Substitutions in a nanobody designed against a bacterial HIT domain-containing protein

The target is a bacterial HIT domain-containing protein, with the sequence: MPISMPSPERCPFCDYLAGLRPYTILEQGDQVAILVTREQRGLGHVLVIPVAHRPTILDVAPEEERHLMNAVRRAARAITAAHDPEGIAVWQNNGVPAHQTVPHVHFHVAGTLPDGGTRWGEVPRLDLDETDGIAKRLSPHV

The starting nanobody, numbered sequentially along the chain, is: QVQLVESGGGLVQAEGSLRLSCLVSGDYFDYANTGWYRQAPGKQREFVARIFSRVLSDYADSVRGRFTISKDNSKKTLYLQMGSLQPEDTAVYYCRLLAGEDYWGQGTQVTVSS

Predicted structure:
Amino acid sequence: MPISMPSPERCPFCDYLAGLRPYTILEQGDQVAILVTREQRGLGHVLVIPVAHRPTILDVAPEEERHLMNAVRRAARAITAAHDPEGIAVWQNNGVPAHQTVPHVHFHVAGTLPDGGTRWGEVPRLDLDETDGIAKRLSPHV
Amino acid sequence: QVQLVESGGGLVQAEGSLRLSCLVSGDYFDYANTGWYRQAPGKQREFVARIFSRVLSDYADSVRGRFTISKDNSKKTLYLQMGSLQPEDTAVYYCRLLAGEDYWGQGTQVTVSS
């Protein structure tokens, strides 16, 4: 059976990268971009995404794989430098049953919280001034 | 509909400074990718500087430390402060805005004499 996907009319990540909707972007290259999520689940929580619209990890092109992993590692290094967390969590979800809410591949990278782990469930949605501040703290280390 | 109008170019001596302006009409200025590119005679258009996030900037290696990109959202104006200018900076400078499509200005000539 095909993976059950969320079905918005427009991909919000594609809109952010095209400059059609505002968002905090930490890095935007030819192959990959790094967004600062408004739903922070750990320290310096960012999303590493392919620039191309790839709904799930099954759709990622072979050429994109090394760029995505490189960006995940660079994000993890930046979080470490900025926040000195006890751990780094990396996760990626495919399909509604796995909690994918945007139909565009995104690798979460976040430092663990002082009380351990990362937050699950509902979290506050930050405004863009707050995520801009997170990006400014991370950008010297990317 | 987006329109971009560059100004501030001219003739300047080596080691001099210029400030370019790009007035943007239309939507998206506050959060679109905005930047400066340049094209010298007989060469391909090349990247100079951009603002690709609300607050973050990037530069070509050849201009890093000498040029500063900035913008004023209230005036819908993108700036390029160019310092320590060299003859190889001579080019037509173009303002660019990416918002679904690429939008380009008509360009402004910068000439750096030795």

Every structure and binding outcome here comes from computation, and none is measured.

Step 1 introduces Y28F and Y31S in CDR1 and F52Y in CDR2, and the variant is predicted to be a stronger binder than the starting design. Binder F28 rests on target L20, as the tyrosine did. Binder Y31 lay across the target loop from G19 to P22, whereas S31 gives up L20, keeps the other contacts and hydrogen bonds to the G19 backbone. Binder Y52 only grazes target I25 and L26, where F52 packed against these and E27. Elsewhere, binder R54 gains contact with target Y23, and binder R50 loses its hydrogen bond to the target Q28 backbone. The serine's hydrogen bond may contribute to the gain, but this step does not separate the substitutions. All three are carried forward into the parent, the best design so far, on which each new variant is built.

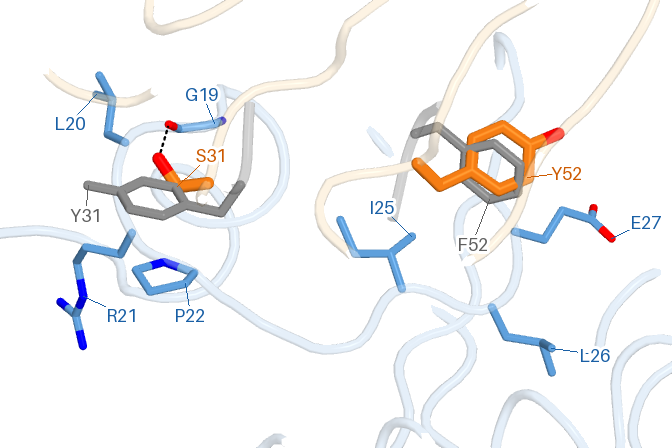
Y31S and F52Y beside target G19 to P22 and I25 to E27, with old side chains in gray, new ones in orange and target residues in blue. Each close-up shows one of several predicted models, with close polar atoms joined by dashes; the text counts only contacts that most of the models share.

Step 2 pairs R54K in CDR2 with G100V in CDR3 and gives a large loss in predicted affinity. In the parent, binder R54 forms salt bridges with D129 and D132 on a target helix and packs against target Y23, L128 and D132. Binder G100 makes a backbone hydrogen bond with target A18. The variant cannot be placed reliably on the target. Lysine keeps the charge but lacks arginine's broad guanidinium group, and valine restricts the backbone, so either could be responsible.

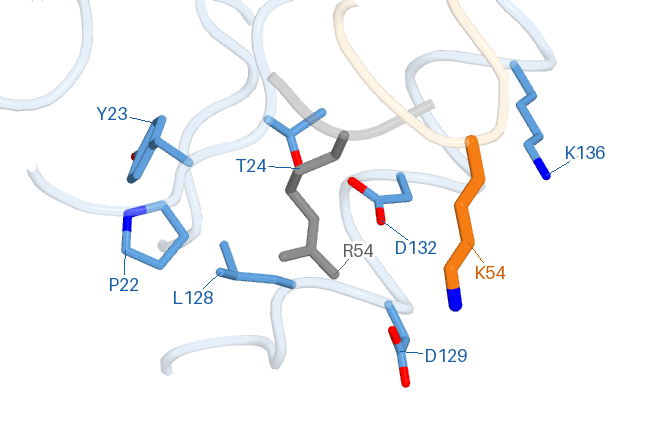
R54K, overlaid on the parent's pose, near target Y23, L128, D129 and D132.

In step 3, the variant carrying Y52L, V55K and L98F is predicted to bind far less tightly than the parent. Binder V55 in CDR2 packs against target D132 and K136, while binder Y52 and the CDR3 residue L98 make only light contact, the latter with target A18 and G19. A lysine at position 55 might be repelled by target K136, but there is no dependable model of the complex to test this against.

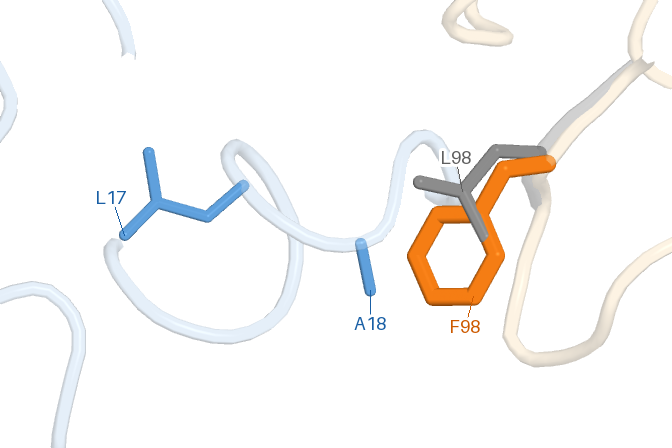
L98F beside target L17 and A18.

Step 4 combines D30T, R54K and A99S, which sharply lowers predicted affinity and leaves the binding mode uncertain. In the parent, binder D30 in CDR1 brushes target P22, and binder A99 in CDR3 brushes target A18 to L20. Because binder R54 is much more heavily engaged, its replacement is the likeliest cause, although it is again not isolated.

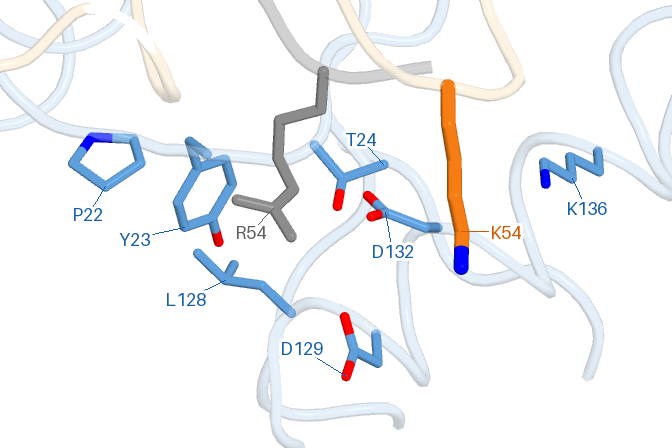
R54K, superimposed on the parent's pose, with target Y23, L128, D129 and D132.

With S31T, N33Y and A99V in step 5, the binder is predicted to underperform the parent by a wide margin. Threonine adds a methyl group to the binder side chain that hydrogen bonds to target G19. Tyrosine replaces a CDR1 asparagine that just reaches target Q28, and valine enlarges a residue next to target A18 to L20. The added bulk may crowd the target loop, though no reliable structure is obtained.

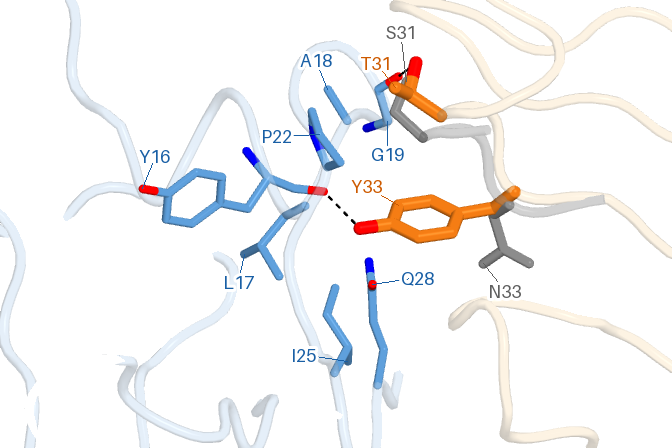
S31T and N33Y near target Y16 to G19, P22, I25 and Q28.

Step 6 makes S31Y alone, which is likely a major setback for predicted binding. Restoring the starting tyrosine removes the serine that bonds to the target G19 backbone, and the variant has no well-defined placement. This supports a role for binder S31 in the gain of step 1. Tyrosine was accommodated in the starting design, however, so the result suggests a preference for serine rather than an outright lack of room.

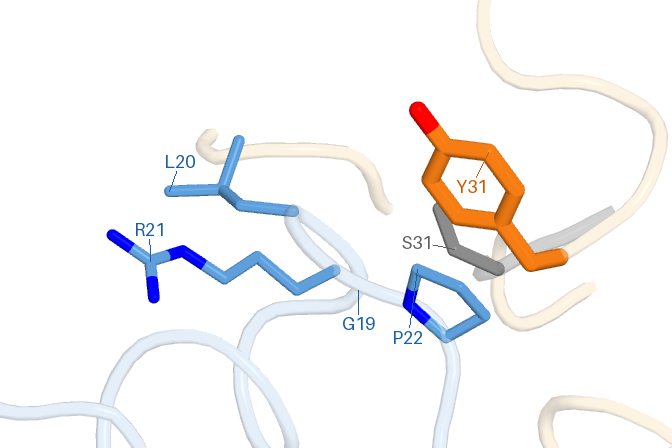
S31Y beside target G19, L20, R21 and P22.

Step 7 introduces Y52F and L98Y, and this variant is predicted to be a stronger binder than the parent. Both positions go from glancing contact to packing, binder F52 against E27 on a target strand and binder Y98 against A18 at the end of a target helix. Binder S31 stops packing against target G19 but keeps its hydrogen bond. Closer seating of the aromatic rings may explain the gain, though neither can be credited alone. Both substitutions pass into the new parent.

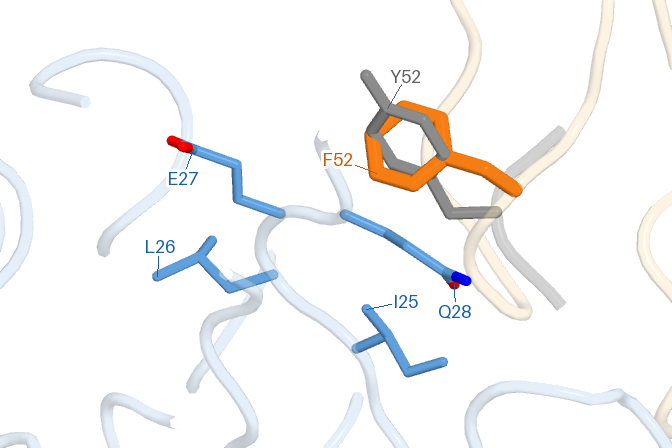
Y52F beside target I25, L26, E27 and Q28.

Step 8, comprising A32G, Y98D and G100L, produces a large loss in computed affinity, with no trustworthy model of the complex. In the parent, binder A32 in CDR1 lightly touches target G19, and binder Y98 and G100 both engage target A18. Aspartate would put a charge where a ring covered a nonpolar side chain, leucine could disturb the backbone hydrogen bond, and glycine could loosen CDR1. Their separate effects are unknown.

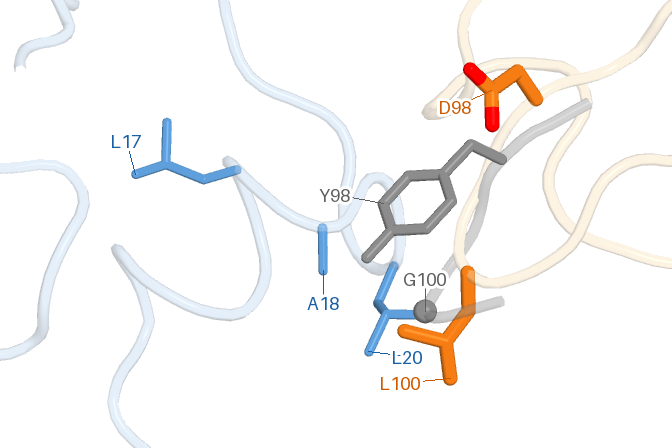
G100L and Y98D near target L17, A18 and L20.

In step 9, the N33H variant is predicted to bind the target far more tightly than the parent. Binder N33 only skimmed target L17 and Q28, whereas H33 hydrogen bonds to the L17 backbone and packs against L17 and G19. Its neighbors also engage, with binder A32 forming a backbone hydrogen bond to target G19 and binder S31 meeting target L20. In CDR2, binder F52 gains target Q28, while binder V55 and L56 lose target K136 and S139, respectively. The compact imidazole ring offers both a flat packing surface and hydrogen bonding nitrogens, which plausibly suits the accessible backbone where the target helix turns into a loop. N33H is carried forward.

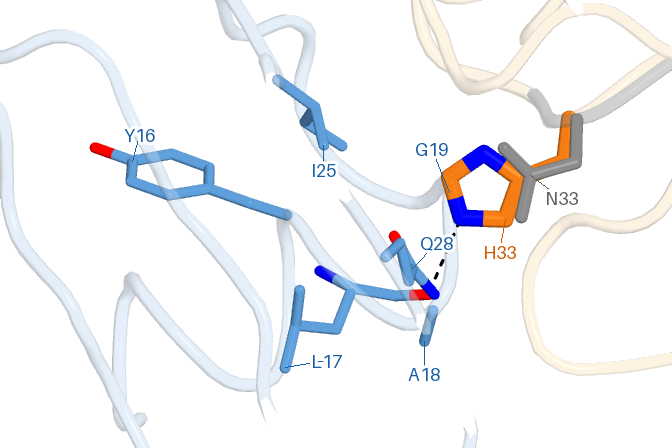
N33H among target Y16 to G19, I25 and Q28.

Step 10 makes S53M and L56V in CDR2, and together they greatly lower predicted affinity. Binder S53 hydrogen bonded to the target Y23 backbone. Methionine cannot replace that hydroxyl and instead packs against target Y16, R21, P22, Y23 and I25. Binder V56 keeps target L26 and reaches S139 but loses I25 and E27. Binder H33 gains a hydrogen bond to target Q28, and binder V55 regains target K136. However, binder A32 loses its bond to target G19, and binder S31 and H33 no longer pack against target L20 and L17, respectively. The new packing apparently does not make up for a poorer hold on the target loop.

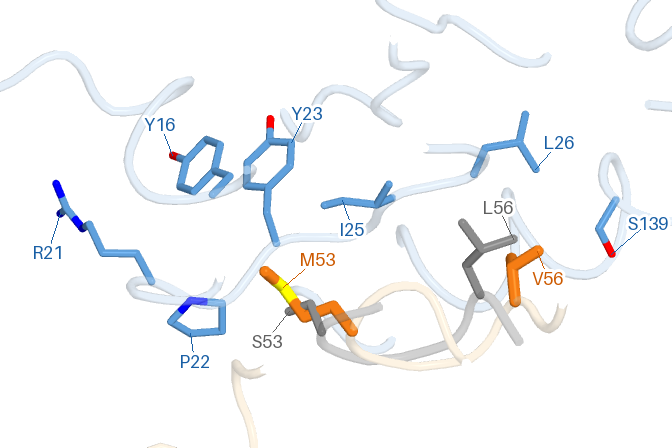
S53M and L56V with target Y16, R21 to Y23, I25, L26 and S139.

With G100W alone in step 11, the binder is expected to fall far short of the parent, and its position on the target is unresolved. Binder G100 bonds to target A18 through the main chain. A large side chain may block that close approach or disfavor a backbone conformation open to glycine, which would also fit the variants containing valine or leucine here.

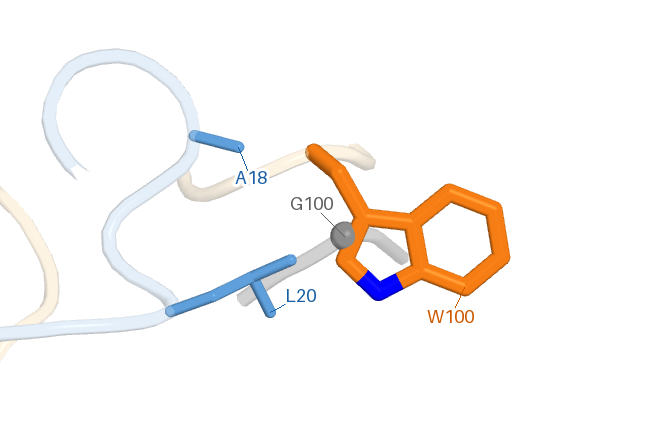
G100W beside target A18 and L20.

Step 12 makes R54S, which the prediction marks as a severe setback. No reliable complex emerges, but serine is uncharged and too short to reproduce the salt bridges to target D129 and D132 or the packing against target Y23 and L128. This single substitution shows the importance of binder R54 to predicted binding, probably because it supplies both charge and reach.

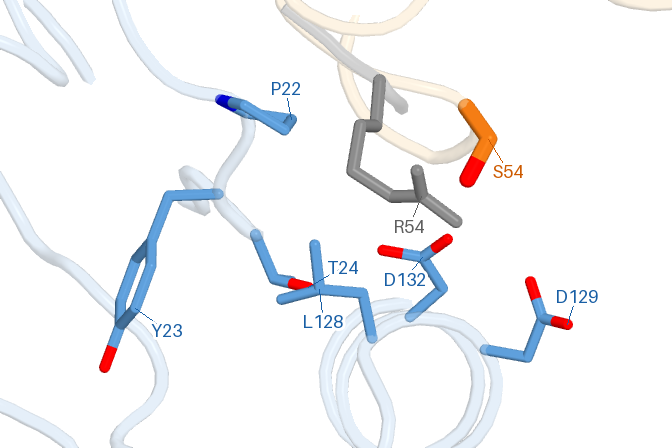
R54S, overlaid on the parent's pose, near target Y23, L128, D129 and D132.

Step 13 introduces F52T, L56V and G100P, and the variant is predicted to be a much weaker binder than the parent. Binder F52 and L56 together cover target I25 to Q28, and smaller side chains would probably cover less. Proline at binder position 100 constrains the backbone and removes its amide hydrogen next to target A18. Without a credible structure, the loss cannot be apportioned.

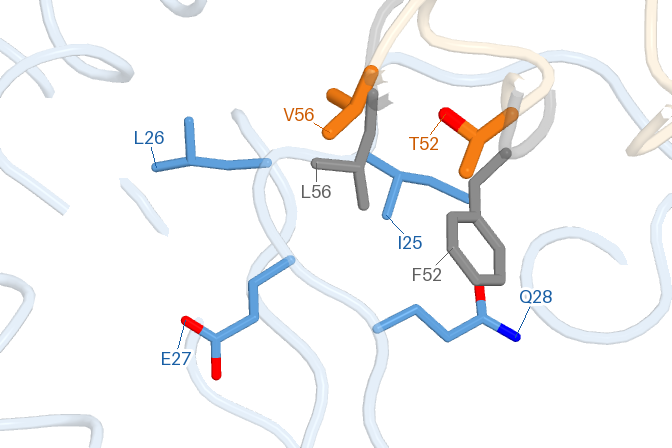
L56V and F52T, placed on the parent's pose, beside target I25 to Q28.

Step 14, the single substitution S31W, brings a large loss in modelled affinity. Binder W31 still packs against target L20, R21 and P22, but it hydrogen bonds to the backbone of L20 instead of G19. Binder H33 gains hydrogen bonds to the backbone of target Y16 and G19, while binder F28 loses target L20 and binder A32 loses its bond to target G19. The bulky indole appears to shift how CDR1 sits on the loop.

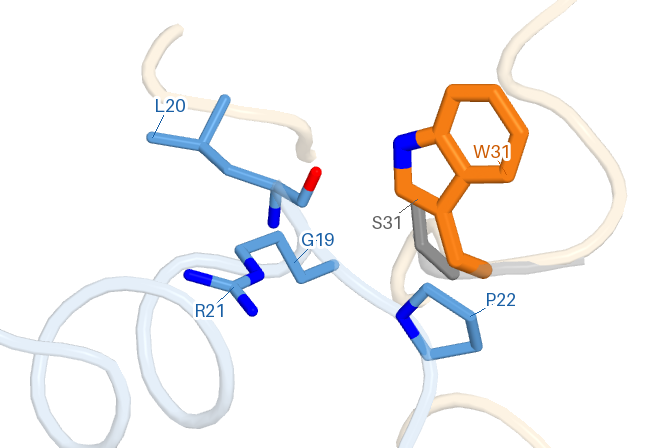
S31W beside target G19 to P22.

In step 15, the variant with S31Y and Y98W is predicted to bind much less tightly than the parent. Binder Y31 packs along target G19 to P22 without the serine's hydrogen bond, and binder W98 only grazes target A18 and G19. Binder H33 gains a bond to the target G19 backbone, but binder F28 again loses target L20, and binder A32 its bond to target G19. The resemblance to step 14, together with step 6, points to bulk at position 31, although W98 may contribute.

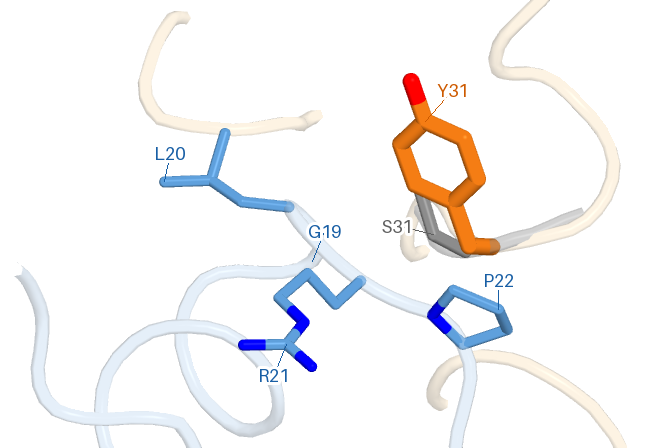
S31Y with target G19, L20, R21 and P22.

Step 16 combines R54Y, Y98D and G100A, which steeply reduces predicted affinity and yields no dependable structure. Tyrosine cannot form the salt bridges to target D129 and D132, and the other substitutions alter binder residues that hold target A18. Given step 12, losing the arginine may be sufficient, so little can be concluded about the aspartate or alanine.

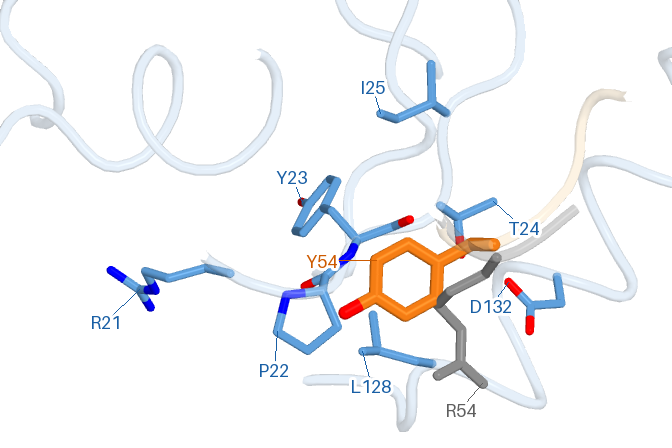
R54Y, superimposed on the parent's pose, near target R21 to I25, L128 and D132.

With S53V in step 17, the binder is predicted to perform far below the parent and cannot be positioned with confidence. Valine lacks the hydroxyl that bonds to the target Y23 backbone and puts a branched, nonpolar group in its place. Methionine also removed this bond in step 10, so both results suggest that the site favors a small polar side chain.

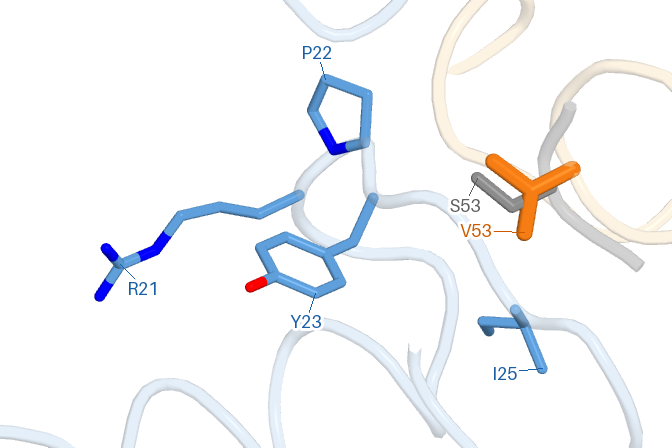
S53V beside target R21, P22, Y23 and I25.

Step 18 makes Y98L, which is likely neutral for predicted binding. Binder L98 only brushes target L17, A18 and G19, where Y98 packed against A18. Binder H33 trades its packing against target L17 and G19 for hydrogen bonds to target Q28 and the Y16 backbone. Binder F52 gains target I25, and binder L56 loses target E27. These changes may offset one another. The tyrosine seems dispensable in this background, hinting that Y52F mattered more in step 7, and the parent is retained.

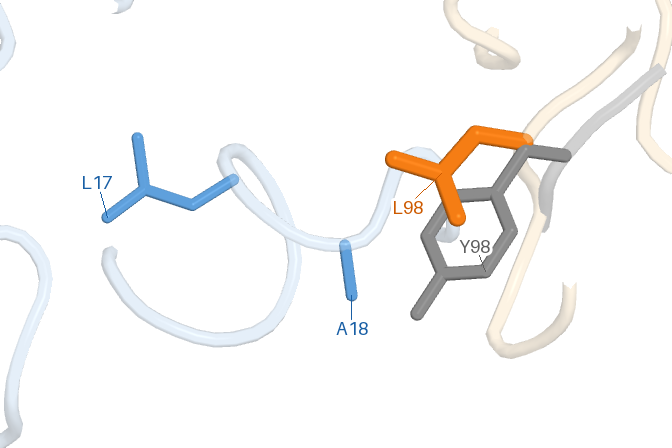
Y98L beside target L17 and A18.

The best design overall is that of step 9, which is predicted to bind far better than the start and has a confidently modelled interface. It carries Y28F, Y31S, N33H and L98Y, with position 52 returned to phenylalanine, and its sequence is: QVQLVESGGGLVQAEGSLRLSCLVSGDFFDSAHTGWYRQAPGKQREFVARIFSRVLSDYADSVRGRFTISKDNSKKTLYLQMGSLQPEDTAVYYCRLYAGEDYWGQGTQVTVSS

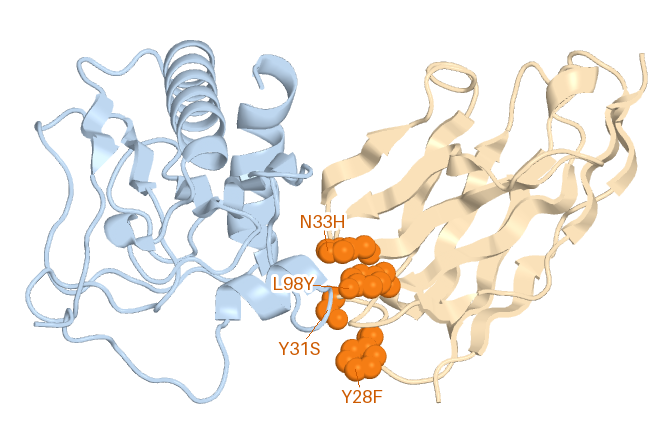
The whole final complex, with the target in pale blue, the binder in pale orange and side chains that differ from the start as orange spheres.

The predictions favor a binder that hydrogen bonds to the target backbone between L17 and Y23 while reaching the acidic helix at target D129 and D132. On the binder, single substitutions support a small hydroxyl side chain, serine, at positions 31 and 53, histidine at 33, arginine at 54 and glycine at 100. The backbone bond from binder A32 to target G19 accompanies the best arrangement. Nonpolar binder residues F28, F52, V55 and L56 supply the surrounding packing, though their individual contributions are not isolated, and position 98 accepts tyrosine or leucine about equally. The predictions disfavor large aromatic residues at binder position 31, nonpolar residues at 53, added bulk at 100 and replacement of R54, probably even by lysine. Extra packing is not expected to help when it costs the hydrogen bonds to the target loop.